Student: How can a small helical binder grip a site that mixes greasy side chains, which favor burial, with charged groups and backbone atoms, which need water or a polar partner? My target is a coenzyme Q-binding protein COQ10 START domain-containing protein from Gordonia.

Target sequence: MGQISHENTVNAPIAKVWDYMSEVANLPNWMFGMSEMTPLSDQTRGEGAQFQSRMKVGARVDSVVEITRWVEGKEIDTASVSGFSNKTRWKLTEVDPDTTKISVEIEYNFPGGFAGKAIAKLVEPGVHAAVSASDHKLNNILTAL

Starting 63-residue minibinder: ETAEEIMYRAFVMEAKGKTPEEIVAYLKEKLEALGYDIDFDKFLQAIKKTGSLLWGLIYYAMQ

Backbone model:
């Protein structure tokens, strides 16, 4: 069971950040390790929309995720409904007209666990670093738009 | 310098197109200095197999 809580800012107005991030299919463009986020429902926005999430490491970390909470312009929560266990919460807060704070909380449970392995101590720092580095990619995308 | 900061720099190296060999050489130097007892050859092979630093780490940890 792993948990990441992370905050960062991007140099873009909150409406622009929301427009990009609320298109959930954009996730592979900026999130390290994500290879696919494909709609499974006709609805792609709002509570109940479902997506096939695939990572590069094979089926054991693939999942179907559902949007479980949608607060227009402010928050998107997701939870896996099958496959790899994961939950996320994304919140946007306006810092000023040209700067947005992004808060993310991620919970995950990799199958088989890592107990007793020397590399296990690096997993949580590594995942957190990937999330932090993904924020940098996101900022670059948003400032170029 | 923390393990998270070291890993962050490794992700930046990957984004800049450094090879898995270059990234693991960096990680070996820095993480051994922090006392991590990791089989870096196994880590390198996992990165090559999965095509990414993040999933190489997770794949190795799941073995």

Tutor: We can compare each variant with the parent sequence, meaning the best design so far. All structures and binding changes here come from computation, with nothing measured in the lab.

Student: Does S52V improve complementarity with the target?

Tutor: No, predicted binding worsens. The binder's loop residue Ser52 has no steady contact. Valine reaches target Lys56, but binder Phe11 and Phe43 lose target Phe32 and Leu122, respectively, which may outweigh that gain.

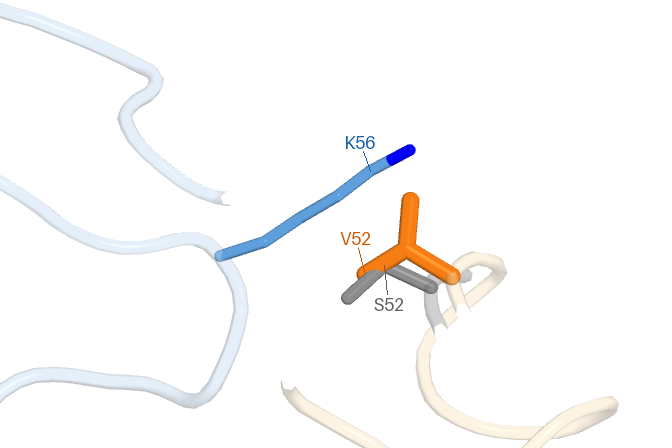
S52V beside target Lys56, with the old side chain gray, the new one orange and target residues blue. Throughout, dashed lines are the polar contacts of just the one model drawn; the text follows the consensus of the predictions, so the two can differ.

Student: True or false: with F43L, the binder no longer binds as well as the parent sequence.

Tutor: True, it is predicted to bind far less well. Phe43, in the binder's third helix, rests against target Ile119 and Leu122. With leucine, no reliable bound arrangement emerges, suggesting that this patch needs a larger hydrophobic group.

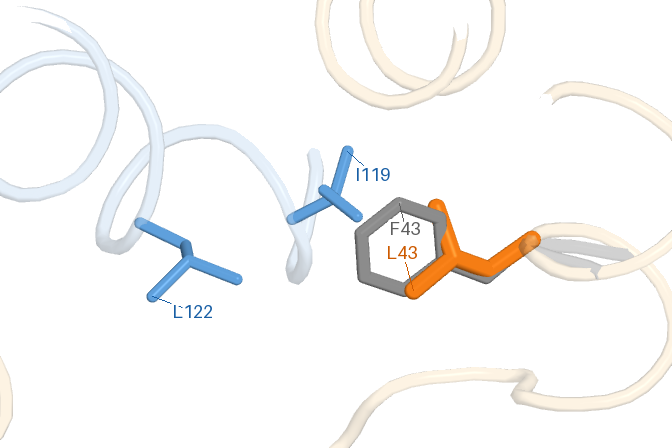
F43L laid onto the earlier design's pose, near target Ile119 and Leu122.

Student: Explain briefly how E4H changes binding.

Tutor: It erodes predicted binding. Glu4, in the binder's first helix, touches target Pro125, His128 and Ala129 and hydrogen-bonds to His128. Histidine bonds to target Ser132 instead and leaves Pro125, apparently a poor exchange.

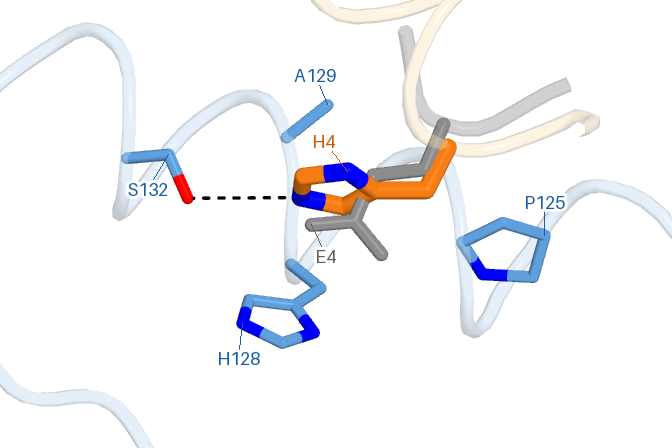
E4H with target Pro125, His128, Ala129 and Ser132.

Student: Claim: the G51M variant is a better binder than the parent sequence. Agree or disagree?

Tutor: Disagree; it is modelled to bind worse. The binder's loop residue Gly51 only grazes target Lys56, and methionine only grazes target Val57. The binder shifts, and its Ala3 and Glu4 lose target Pro125. The loop may need glycine's flexibility.

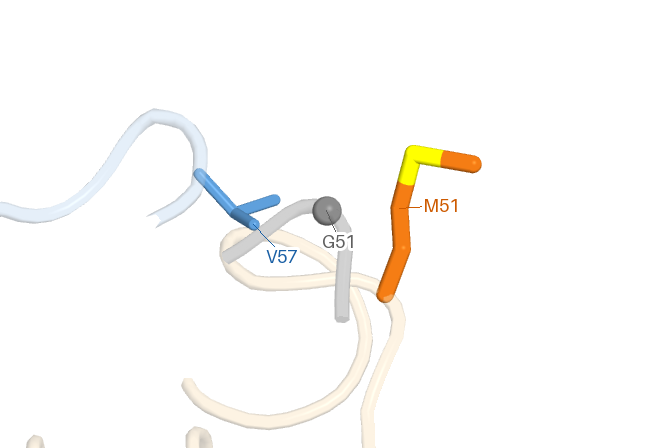
G51M beside target Val57.

Student: Could A15D weaken the interaction?

Tutor: Unlikely; it is predicted to strengthen it. Ala15, in the binder's first helix, hardly reaches target Phe32. Aspartate contacts both Phe32 and target Lys137, forming a salt bridge with the lysine. That charge pairing plausibly explains the gain, and A15D joins the parent sequence.

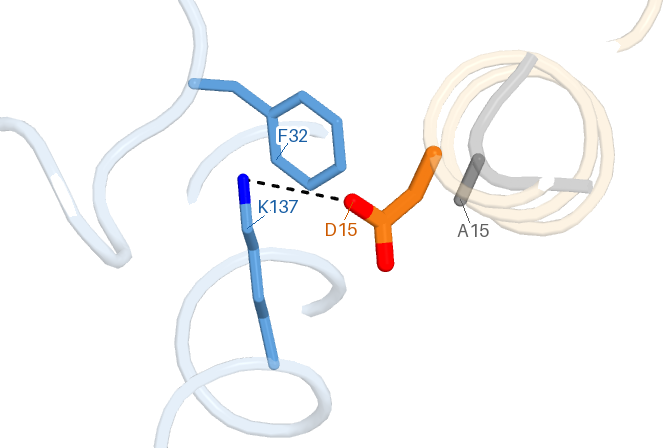
A15D with target Phe32 and Lys137.

Student: Say whether A61I hurts or helps.

Tutor: It hurts predicted binding badly. Ala61, in the binder's fourth helix, sits against target Phe114 and makes a backbone hydrogen bond to target Lys117. Isoleucine keeps both and adds target Ile119 and Ala120, but binder Met7 and Leu57 lose target Leu122 and Val123, respectively. The branched side chain probably crowds a snug spot.

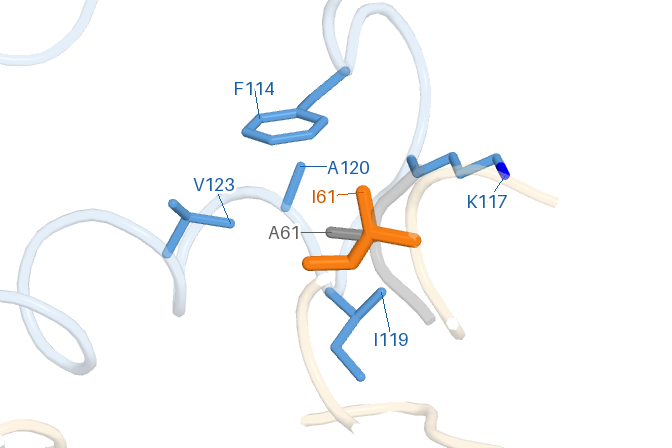
A61I among target Phe114, Lys117, Ile119, Ala120 and Val123.

Student: Does F43W improve the fit?

Tutor: No, predicted binding is about unchanged. In the current parent sequence, binder Phe43 touches only target Ile119. Tryptophan also reaches target Leu122, while binder Met7 loses that residue. Given the leucine result, a large aromatic ring seems to be what matters.

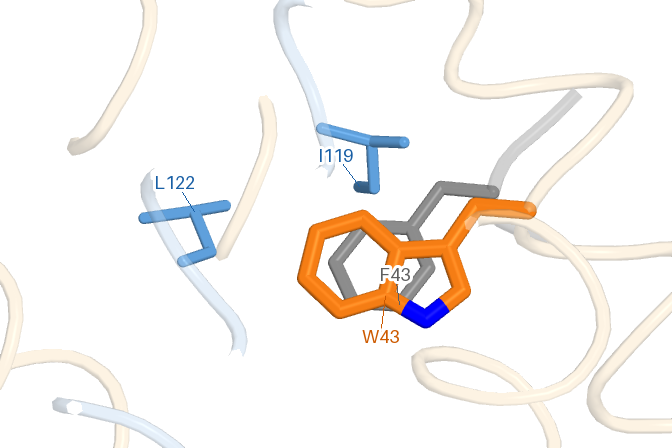
F43W against target Ile119 and Leu122.

Student: True or false: D15K binds less well than the parent sequence.

Tutor: True, far less well in the prediction. The binder's Asp15 pairs with target Lys137, whereas lysine loses that salt bridge and the contact with target Phe32, merely brushing target His136. Repulsion between the two lysines is a likely cause.

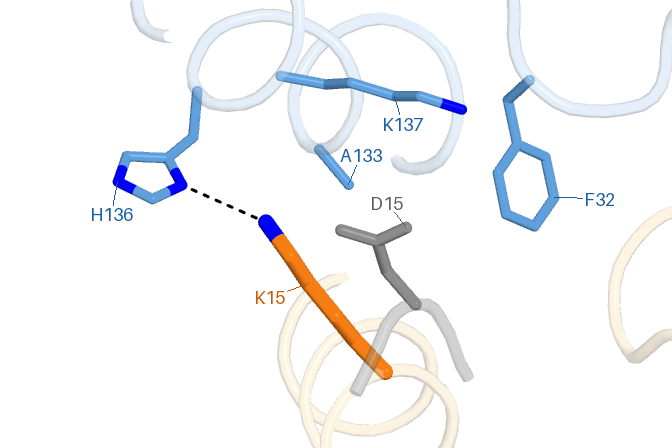
D15K near target Phe32, His136 and Lys137.

Student: What does V12S do to binding?

Tutor: It leaves predicted binding about as it is. Neither valine nor serine at this position in the binder's first helix holds a steady target contact, so there is probably little to gain or lose.

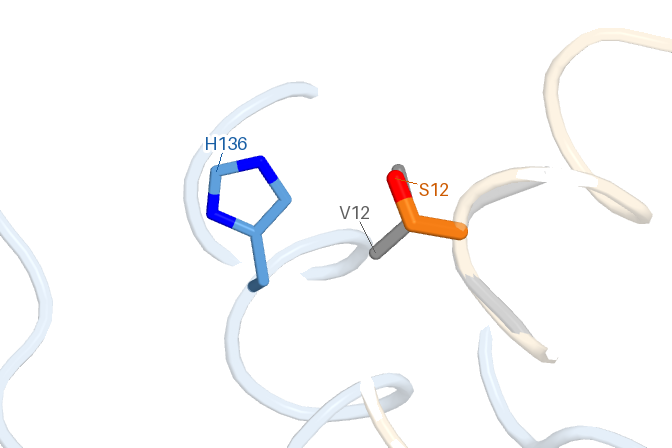
V12S with target His136.

Student: Claim: F11G makes a better binder. Agree or disagree?

Tutor: Disagree; predicted binding is far worse. Phe11, in the binder's first helix, covers target Phe32, Ala129, Ala130 and Ala133. The small alanines leave room for a ring to lie close. Glycine yields no trustworthy complex, probably because it removes that packing and may also loosen the helix.

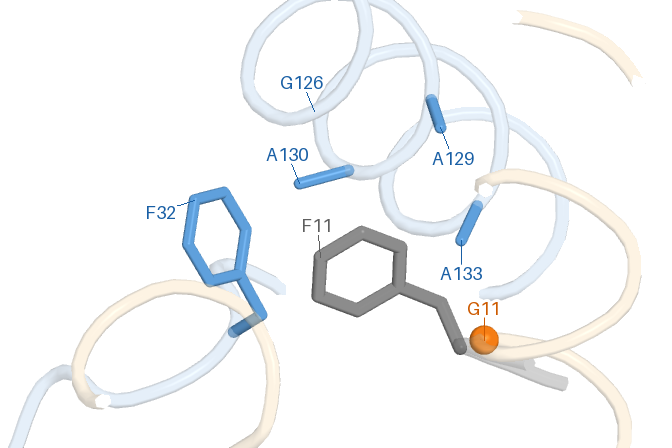
F11G with target Phe32, Ala129, Ala130 and Ala133.

Student: Could F11V weaken the interaction?

Tutor: Yes, it is expected to, though less than glycine. Valine touches the same four target residues as binder Phe11 but presumably fills the space less fully. Nearby, binder Asp15 also stops packing against target Lys137.

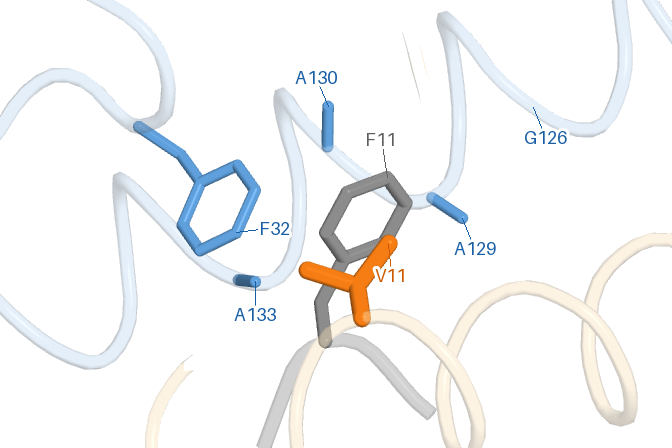
F11V with target Phe32, Ala129, Ala130 and Ala133.

Student: Does L57S hurt or help?

Tutor: It hurts, with a large drop in predicted binding. Leu57, in the binder's fourth helix, nestles among target Ile119, Leu122 and Val123. Serine scarcely reaches Ile119 and Val123, likely leaving a gap and a poorly satisfied hydroxyl in greasy surroundings.

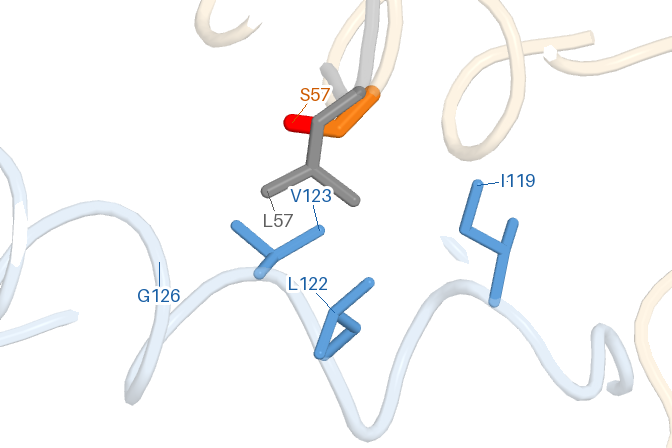
L57S among target Ile119, Leu122 and Val123.

Student: Does Y59E improve complementarity?

Tutor: No, computed binding stays about the same. Tyr59, in the binder's fourth helix, only skims target Arg60. Glutamate forms a salt bridge with it and touches target Val57. The cost of taking those charges out of water may cancel the benefit.

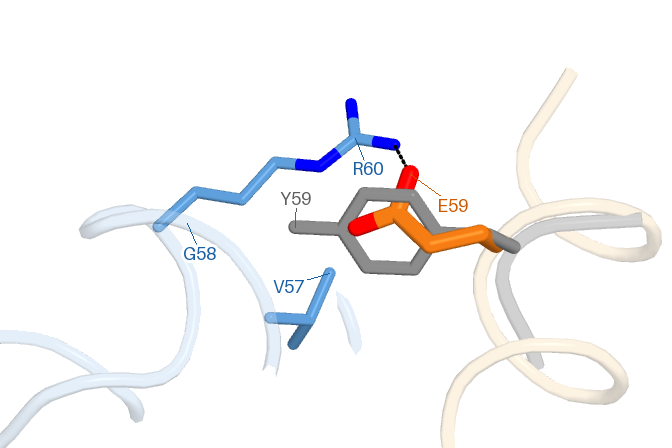
Y59E with target Val57 and Arg60.

Student: True or false: with W55N, the binder no longer matches the parent sequence's binding.

Tutor: False; it is predicted to bind better. Trp55, in the binder's fourth helix, hydrogen-bonds to the backbone of target Gly33 and contacts target Gly33, Met55, Val57, Val61 and Phe110. Asparagine gives up the last two but bonds to the backbones of both Gly33 and Met55.

Binder Leu54 and Ile58 also gain contact with target Gly33 and Met55, respectively, so a small amide may let the helix settle closer. The gain comes even though binder Asp15 loses its salt bridge. W55N is carried forward.

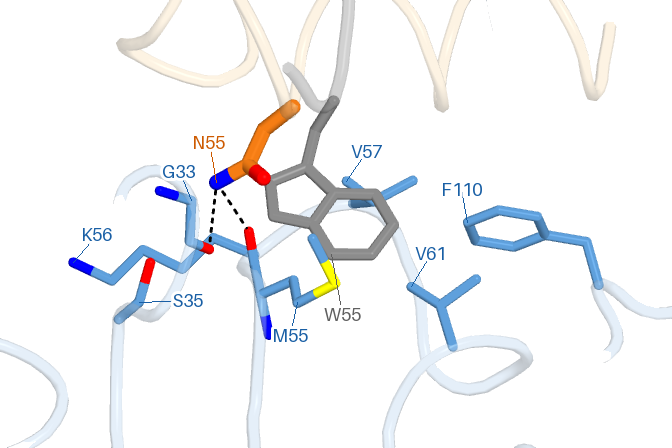
W55N with target Gly33, Met55, Val57, Val61 and Phe110.

Student: Explain how M62Y changes binding.

Tutor: It boosts predicted binding. Met62, at the end of the binder's fourth helix, lies against target Arg60, Val61 and Phe114. Tyrosine keeps these, adds a hydrogen bond to the backbone of target Pro111, and bonds through its own backbone to target Lys117. A ring tipped with a hydroxyl seems to suit this partly greasy, partly polar spot. M62Y joins the parent sequence.

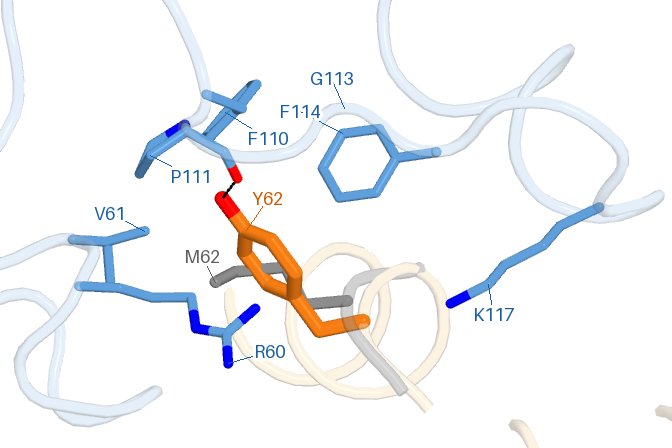
M62Y with target Arg60, Val61, Pro111, Phe114 and Lys117.

Student: Claim: the S52Y variant binds better than the parent sequence. Agree or disagree?

Tutor: Disagree; it is predicted to be about equal. Binder Ser52 now just brushes target Gly33, and tyrosine finds no lasting partner. Like valine earlier, a larger loop residue brings no benefit, so serine stays.

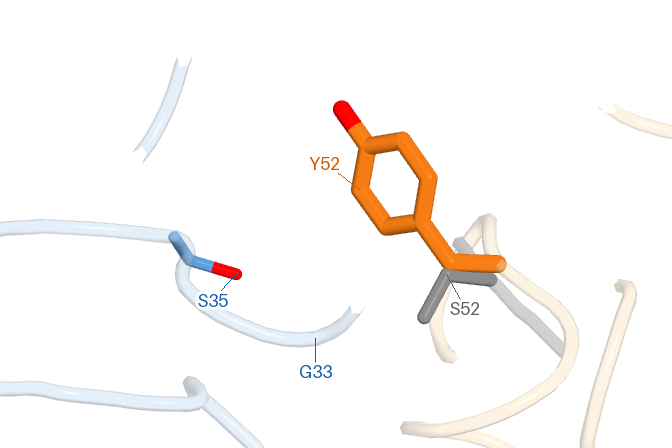
S52Y near target Gly33 and Ser35.

Student: Which design comes out best overall?

Tutor: The one carrying A15D+W55N+M62Y. It is predicted to bind far better than the start, with a confidently modelled interface.

Final sequence: ETAEEIMYRAFVMEDKGKTPEEIVAYLKEKLEALGYDIDFDKFLQAIKKTGSLLNGLIYYAYQ

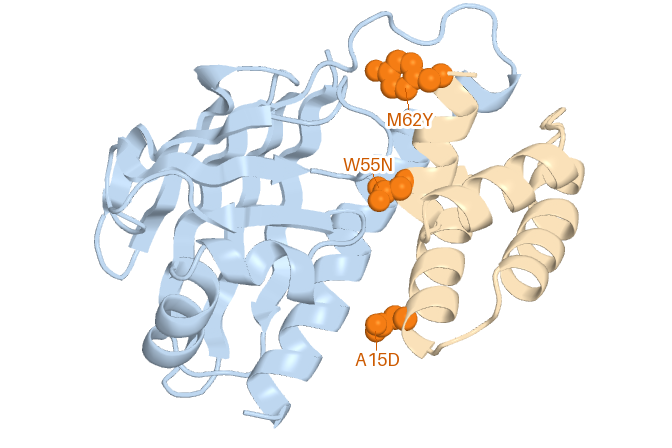
The final complex, with the target pale blue, the binder pale orange and side chains that differ from the start as orange spheres.

Student: What does this target want from a binder?

Tutor: The predictions favor a hydrophobic center on the target's helical surface. That means binder Phe11 over target Phe32, Ala129, Ala130 and Ala133, binder Leu57 among target Ile119, Leu122 and Val123, and a large aromatic at binder position 43 beside that same patch.

Around it, they favor polar groups that meet the target's backbone: binder Asn55 at Gly33 and binder Tyr62 at Pro111. They prefer glutamate to histidine at binder position 4, near target His128, and aspartate at position 15, near target Lys137, although the final model shows packing there without the salt bridge.

They argue against shrinking the hydrophobic anchors, placing a positive charge at binder position 15, or adding bulk at binder Gly51 and Ala61. Extra contacts alone are no guarantee: the predictions favor side chains that fit without disturbing their neighbors.